# Fitting a nanobody to urease subunit gamma

The surface this nanobody covered on urease subunit gamma was largely helical, with aromatic and aliphatic side chains interspersed with a few charged ones.

Target sequence: MYLTEREKDGLLIVVAANLAKKRRQEGLKLNYPEAVALITYEIMEMARRGGKTIPEIEAAGRKILREEDVMDGVAFMVKQINVEATFPDGTQLVVIYNPIQP

Starting nanobody: QVQLVESGGGLVQAGGSLRLSCAASGFTFSSNYMAWYRQAPGKQRELVAAIDPGGSTYYADFVKGRFTISRGNAKNTVYLQMNSLSVEDTAVYYCATIDPSSFPLFTIYWGQGTQVTVSS

Predicted complex (target, then binder):
Amino acid sequence: MYLTEREKDGLLIVVAANLAKKRRQEGLKLNYPEAVALITYEIMEMARRGGKTIPEIEAAGRKILREEDVMDGVAFMVKQINVEATFPDGTQLVVIYNPIQP
Amino acid sequence: QVQLVESGGGLVQAGGSLRLSCAASGFTFSSNYMAWYRQAPGKQRELVAAIDPGGSTYYADFVKGRFTISRGNAKNTVYLQMNSLSVEDTAVYYCATIDPSSFPLFTIYWGQGTQVTVSS
Repeated sequence: MYLTEREKDGLLIVVAANLAKKRRQEGLKLNYPEAVALITYEIMEMARRGGKTIPEIEAAGRKILREEDVMDGVAFMVKQINVEATFPDGTQLVVIYNPIQP
Repeated sequence: QVQLVESGGGLVQAGGSLRLSCAASGFTFSSNYMAWYRQAPGKQRELVAAIDPGGSTYYADFVKGRFTISRGNAKNTVYLQMNSLSVEDTAVYYCATIDPSSFPLFTIYWGQGTQVTVSS
């Protein structure tokens, strides 16, 4: 397989996010890596589709998971998610502060 | 390379106290989250307490004000003061850190653990 380490990391995010979605559908609270993967994935997808500004993506990113959706302490530990996201016109850094709200 | 070394565990009678320490190396201690987890036999590992770089703290509901997490940035050490211990607190206690610079942000680094046993 001729993928870069960055491309391999991107594929791991997709797989982890899909598992996290399945766990939510089963009524399970997400652990730390599941929560981060799901939010990261949704940010990457919003950027890839286009049609949203960075502020719009940041606002949407804060609505993906609430504190009740995650295990104890996860919201406290996920203070910031940095996503190097690919937009139709190039790659930009998207930063989400306090992505998991009460 | 990240290293976390717990100490201070042992046998204590119910109602007693212990102070756990975790010496950290191999990363910028002052900019990382530090946490204590525990795992009792037959149970999943659970968060006990966490402390962010700025000193803000989080405690699991079962702590009920009995435990205090703190950090000494000059000594690269995190502490857990445990008071009013009961038999339900018997577990292996693990120090943990999350490297916010790792990508993807899945990596939690663990110590080897220190046994805390509370006798009735």

A script chose the mutations, and each candidate was built on and compared with the best design so far, called the reference. All structures and binding effects here were predicted by computer rather than measured in a laboratory. Numbering runs sequentially along each chain, not by an antibody scheme, and CDR1 to CDR3 are the nanobody's binding loops.

## Phenylalanine 103 to histidine, leucine 105 to valine

Predicted affinity fell, and the starting design remained the reference. Neither CDR3 residue had touched the target consistently, and the candidate could not be placed reliably, so contacts do not explain the loss.

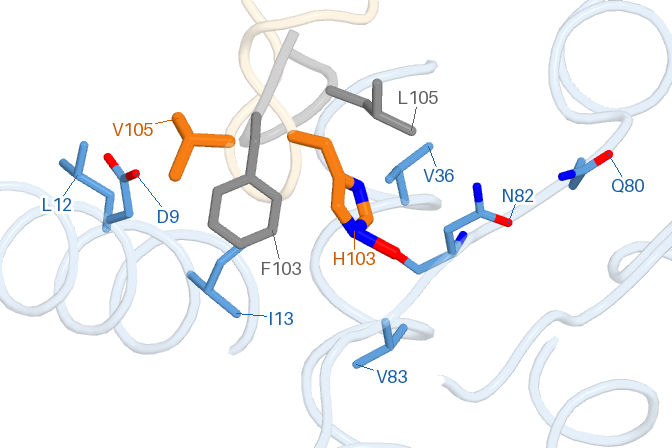
Phenylalanine 103 to histidine and leucine 105 to valine (old gray, new orange), with target residues including Leu12 and Ile13 in blue. Only one of the repeated predictions is pictured each time, with dashes for its possible hydrogen bonds; the discussion ignores those that don't recur across predictions.

## Proline 100 to lysine

Predicted binding improved, making this the reference. The CDR3 proline had no consistent partner, while lysine grazed target Tyr32 and Met77. Binder Tyr58 lost its hydrogen bond to the target's Gly73 backbone, and binder Ile98 left Met77. Added reach or loop flexibility may have outweighed those losses.

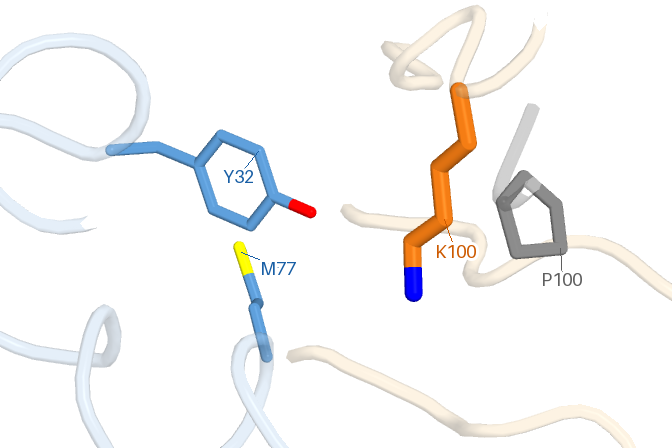
Proline 100 to lysine, with target Tyr32 and Met77.

## Phenylalanine 103 to threonine, proline 104 to glutamine

This candidate was a poorer predicted binder. Both original residues had rested against target Ile13, with proline also meeting Asp9 and Leu12. No dependable pose emerged, perhaps because polar replacements suited this mostly greasy patch badly.

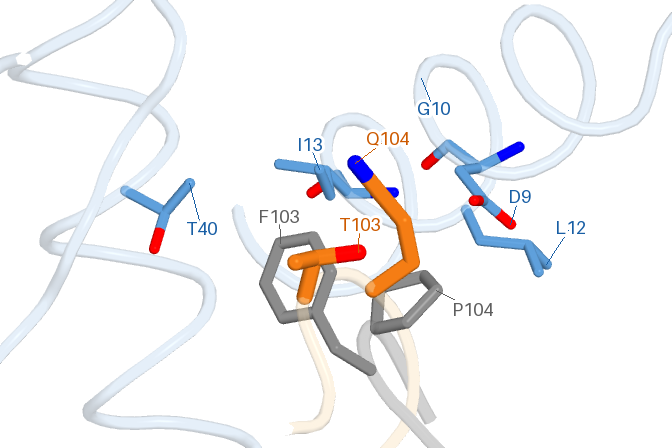
Phenylalanine 103 to threonine and proline 104 to glutamine, overlaid on the earlier pose, with target Asp9, Leu12 and Ile13.

## Aspartate 52 to glutamate, serine 56 to glutamine

Predicted affinity fell sharply. Both short CDR2 side chains had lain against target Phe76. Longer ones may have crowded that ring, although the candidate's placement was uncertain.

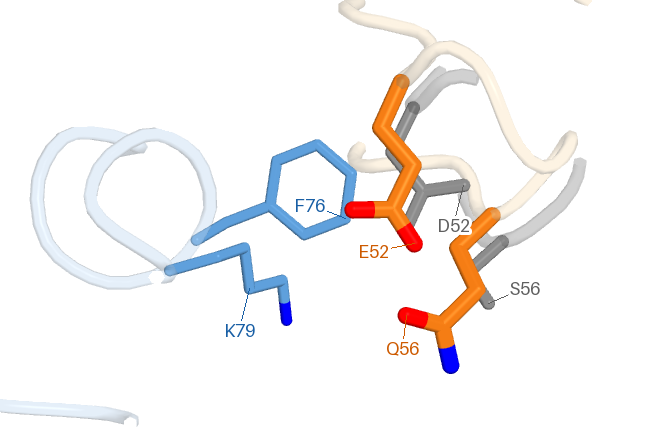
Aspartate 52 to glutamate and serine 56 to glutamine, with target Phe76 and Lys79.

## Alanine 50 to methionine, isoleucine 98 to phenylalanine

Predicted to bind more tightly, this candidate became the reference. In CDR2, methionine kept alanine's contact with target Phe76 and added Met77. In CDR3, position 98 switched from target Tyr32 to Met77, suggesting fuller hydrophobic packing there.

Elsewhere, binder Asp52 gained a salt bridge to target Lys79, and binder Lys100 and Phe103 settled against target Tyr32 and Pro33, respectively. Binder Pro104 and Leu105 lost contacts.

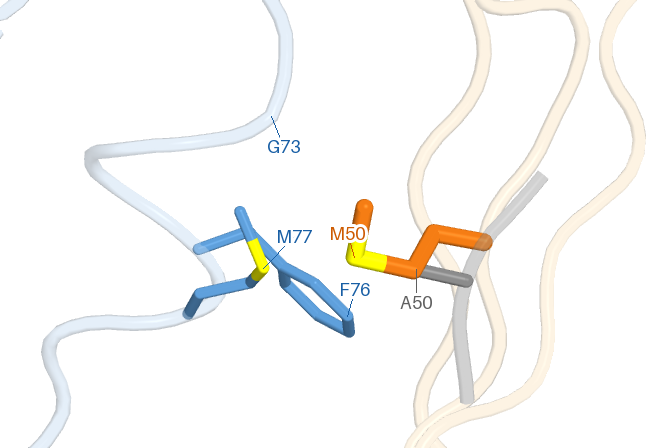
Alanine 50 to methionine, with target Phe76 and Met77.

## Aspartate 52 to phenylalanine

Predicted binding was greatly reduced. Aspartate had touched target Phe76 and paired with Lys79. A bulky, neutral ring cannot supply that charge pairing, and no convincing pose was found.

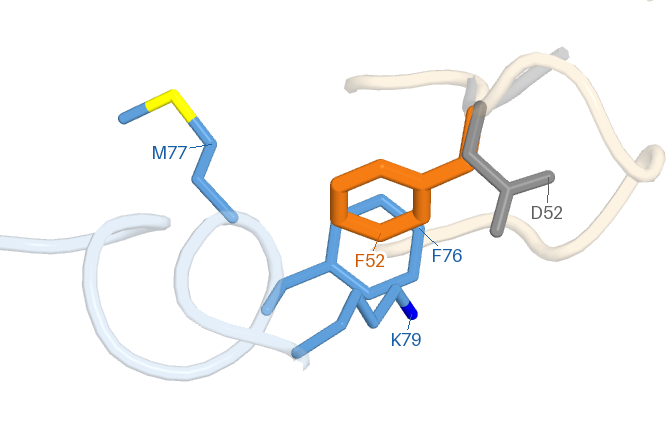
Aspartate 52 to phenylalanine, overlaid on the earlier pose, with target Phe76 and Lys79.

## Tyrosine 33 to isoleucine, isoleucine 51 to phenylalanine

Predicted affinity was far lower. The CDR1 tyrosine had spanned target Phe76 and Met77, whereas isoleucine reached only Met77. Binder position 51 lost its faint touch on Phe76. Poorer coverage of that ring is a plausible cause.

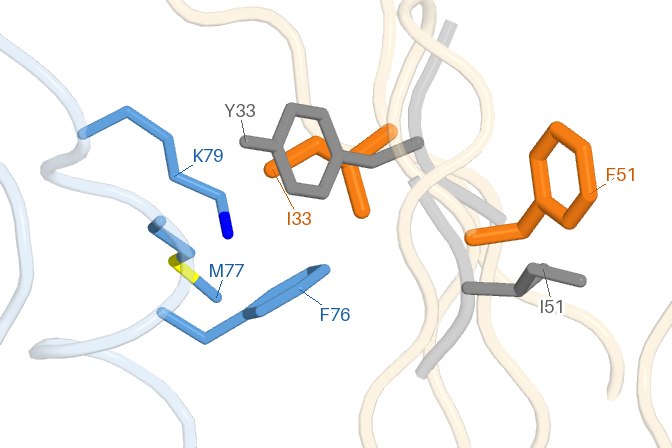
Tyrosine 33 to isoleucine and isoleucine 51 to phenylalanine, with target Phe76 and Met77.

## Phenylalanine 103 to leucine, phenylalanine 106 to isoleucine

The candidate was predicted to bind more weakly. Binder Phe103 had covered target Ile13, Pro33, Val36 and Ala37, but leucine only brushed Tyr32 and Val36. Position 106 kept target Tyr32 while losing Pro33 and Met77. Hydrophobicity alone apparently was not enough.

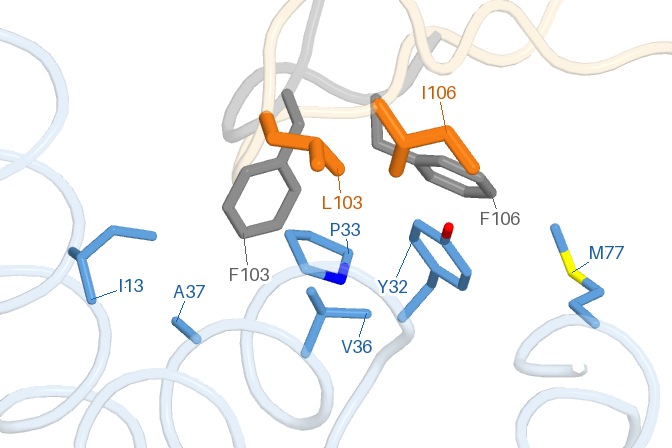
Phenylalanine 103 to leucine and phenylalanine 106 to isoleucine, with target Tyr32, Pro33 and Val36.

## Serine 31 to leucine, methionine 50 to alanine

Predicted affinity dropped steeply. CDR1 position 31 had no stable contact either way. Alanine kept target Phe76 but lost Met77, as did binder Phe106, and binder Phe103 left target Pro33 and Ala37. A new contact between framework Leu47 and target Met77 seemingly could not compensate.

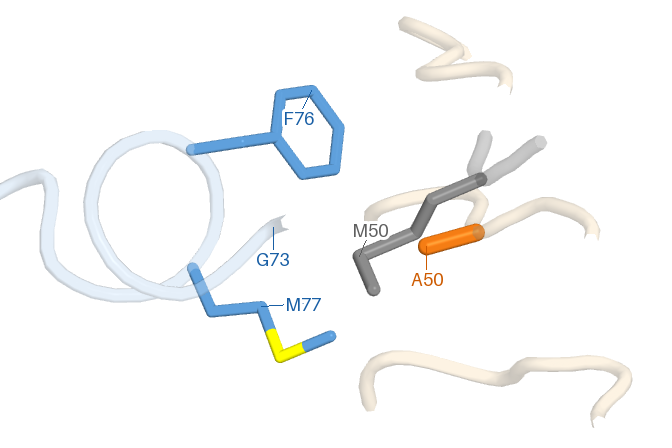
Methionine 50 to alanine, with target Phe76 and Met77.

## Tyrosine 58 to leucine

Predicted binding was essentially unchanged, and the reference stayed. This CDR2 position lost target Gly73 but held Phe76, suggesting that the tyrosine ring was dispensable.

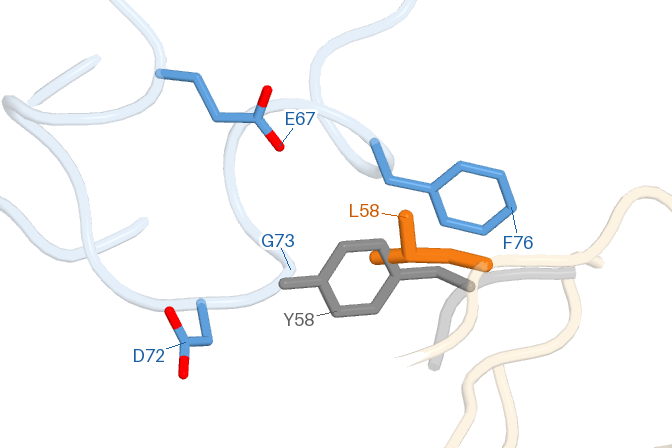
Tyrosine 58 to leucine, with target Gly73 and Phe76.

## Tyrosine 58 to proline

The result was a much poorer predicted binder. Like leucine, proline kept target Phe76 and lost Gly73, so those contacts cannot explain the difference. Its constrained backbone may have distorted the region, consistent with shifted contacts at binder Met50, Phe103 and Phe106.

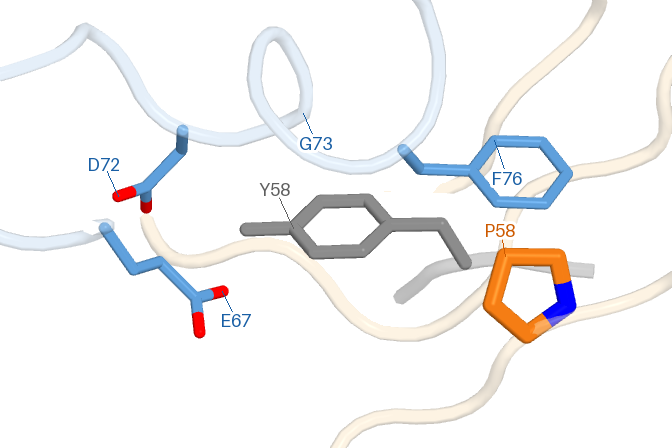
Tyrosine 58 to proline, with target Gly73 and Phe76.

## Methionine 50 to phenylalanine, lysine 100 to tryptophan

A large fall in predicted affinity followed. Methionine had covered target Phe76 and Met77, while lysine had leaned on Tyr32 and hydrogen-bonded to Met77's backbone. Rigid rings may not fit where flexible chains did, but there was no reliable pose to confirm this.

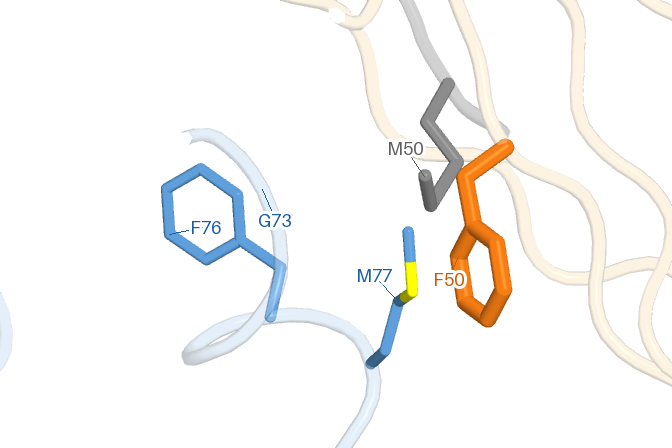
Methionine 50 to phenylalanine, with target Phe76 and Met77.

## Aspartate 52 to leucine

This candidate was predicted to bind far more weakly, and its placement was unresolved. Leucine resembles aspartate in shape but cannot form the salt bridge to target Lys79, suggesting that charge mattered here.

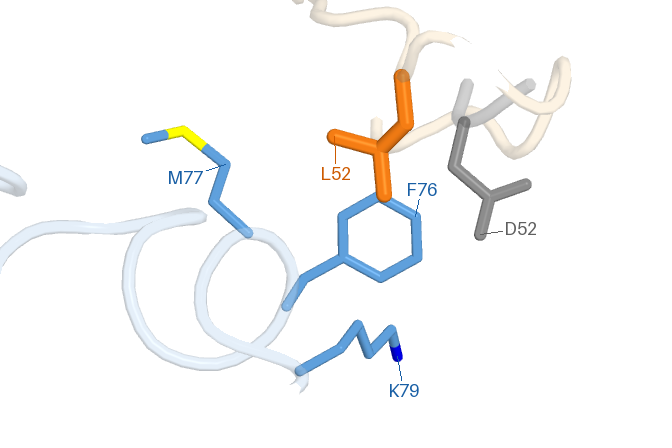
Aspartate 52 to leucine, with target Phe76 and Lys79.

## Tyrosine 33 to lysine, tyrosine 58 to alanine

Predicted binding was severely reduced. Both tyrosines had touched target Phe76, with the first also meeting Met77 and the second Gly73. Removing both rings probably stripped away packing, though no trustworthy pose emerged.

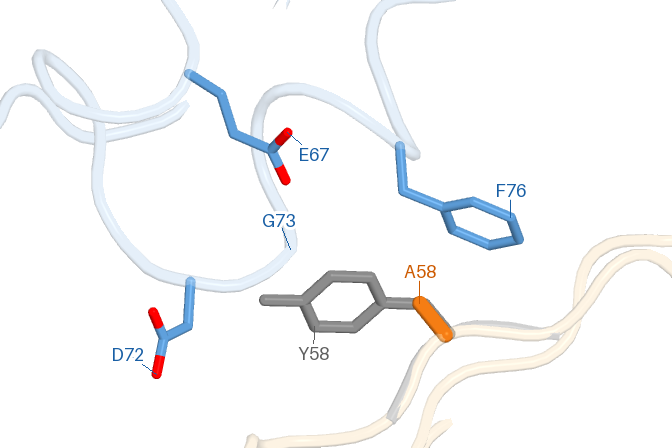
Tyrosine 58 to alanine, overlaid on the earlier pose, with target Gly73 and Phe76.

## Methionine 50 to alanine, isoleucine 108 to glutamine

Predicted affinity was lower. CDR3 position 108 had no lasting contact before or after. Alanine again missed target Met77, binder Phe98 moved from Met77 to target Tyr32 and Pro33, and the salt bridge disappeared. This hints that methionine supported neighbouring contacts, although it was never changed alone.

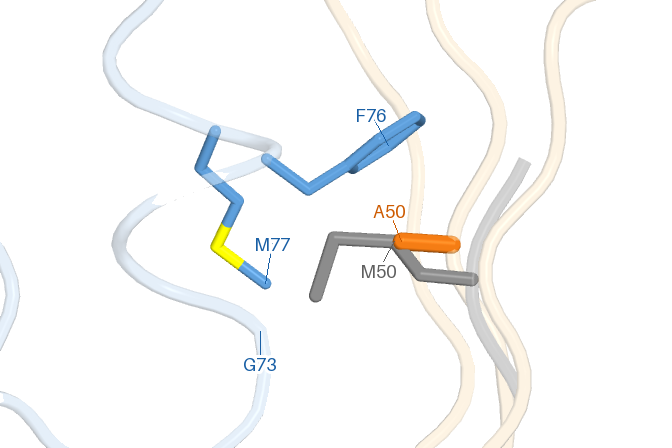
Methionine 50 to alanine, with target Gly73, Phe76 and Met77.

## Tyrosine 33 to leucine, phenylalanine 98 to proline

This pair made a far poorer predicted binder. Leucine held target Phe76 but not Met77, and proline also gave up Met77. Binder Lys100 and Phe103 lost contacts too, suggesting a disturbed CDR3 that new contacts with target Gly73 did not offset.

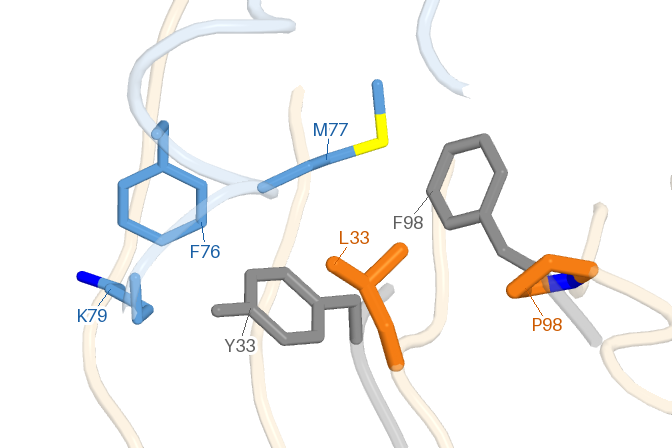
Tyrosine 33 to leucine and phenylalanine 98 to proline, with target Phe76 and Met77.

## Tyrosine 58 to histidine, phenylalanine 106 to methionine

Predicted affinity rose, and both mutations entered the reference. Histidine kept target Phe76 and traded Gly73 for a hydrogen bond to Asp72, a natural partner for its ring NH. Methionine retained target Tyr32 and Met77 but released Pro33. Binder Phe103 exchanged target Pro33 and Ala37 for Thr40, and binder Pro104 regained Ile13. Either mutation could account for the gain.

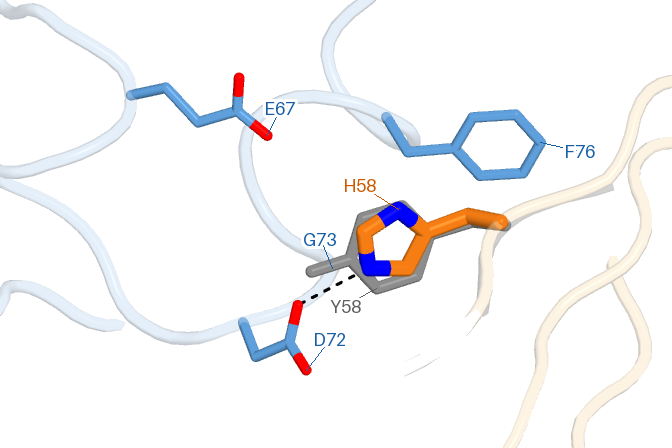
Tyrosine 58 to histidine, with target Asp72 and Phe76.

## Isoleucine 51 to tryptophan, phenylalanine 103 to isoleucine

Predicted affinity was much lower. Position 51 lost its slight contact with target Phe76. Phenylalanine had covered target Ile13, Val36 and Thr40, whereas isoleucine merely skimmed Tyr32 and Val36. Binder Pro104 also left Ile13, suggesting a loosened CDR3.

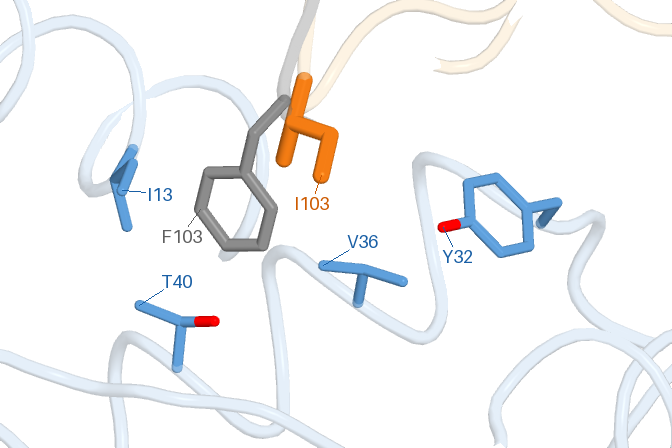
Phenylalanine 103 to isoleucine, with target Ile13, Val36 and Thr40.

## The final design

The best design combined proline 100 to lysine, alanine 50 to methionine, isoleucine 98 to phenylalanine, tyrosine 58 to histidine and phenylalanine 106 to methionine. It was a far better predicted binder than the start, with an interface modelled at moderate confidence.

Final nanobody: QVQLVESGGGLVQAGGSLRLSCAASGFTFSSNYMAWYRQAPGKQRELVAMIDPGGSTHYADFVKGRFTISRGNAKNTVYLQMNSLSVEDTAVYYCATFDKSSFPLMTIYWGQGTQVTVSS

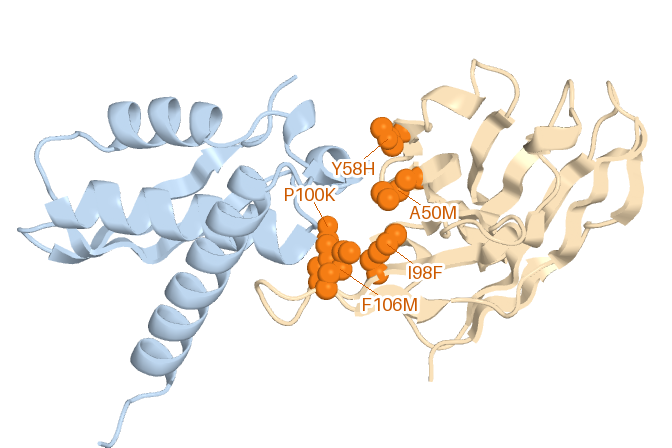
The final complex, with the target pale blue, the binder pale orange and mutated side chains as orange spheres.

## What this target wants

The predictions favored surrounding target Phe76 and Met77 with aromatic rings at binder positions 33 and 98 and a flexible methionine at 50. Nearby, they favored a short acid at 52 for target Lys79, and lysine at 100 for target Tyr32 and the Met77 backbone. Binder position 58 tolerated leucine, while histidine there could hydrogen-bond to target Asp72. On the patch around target Ile13 and Val36, the preferred binder residues were Phe103 and Pro104, with Met106 bridging target Tyr32 and Met77.

The clearest things to avoid were hydrophobic replacements at binder position 52 and proline at 58. Paired mutations also argued, less directly, against shrinking 50, removing the rings at 33 or 103, lengthening 52 and 56, or putting large aromatics at 50, 51 or 100.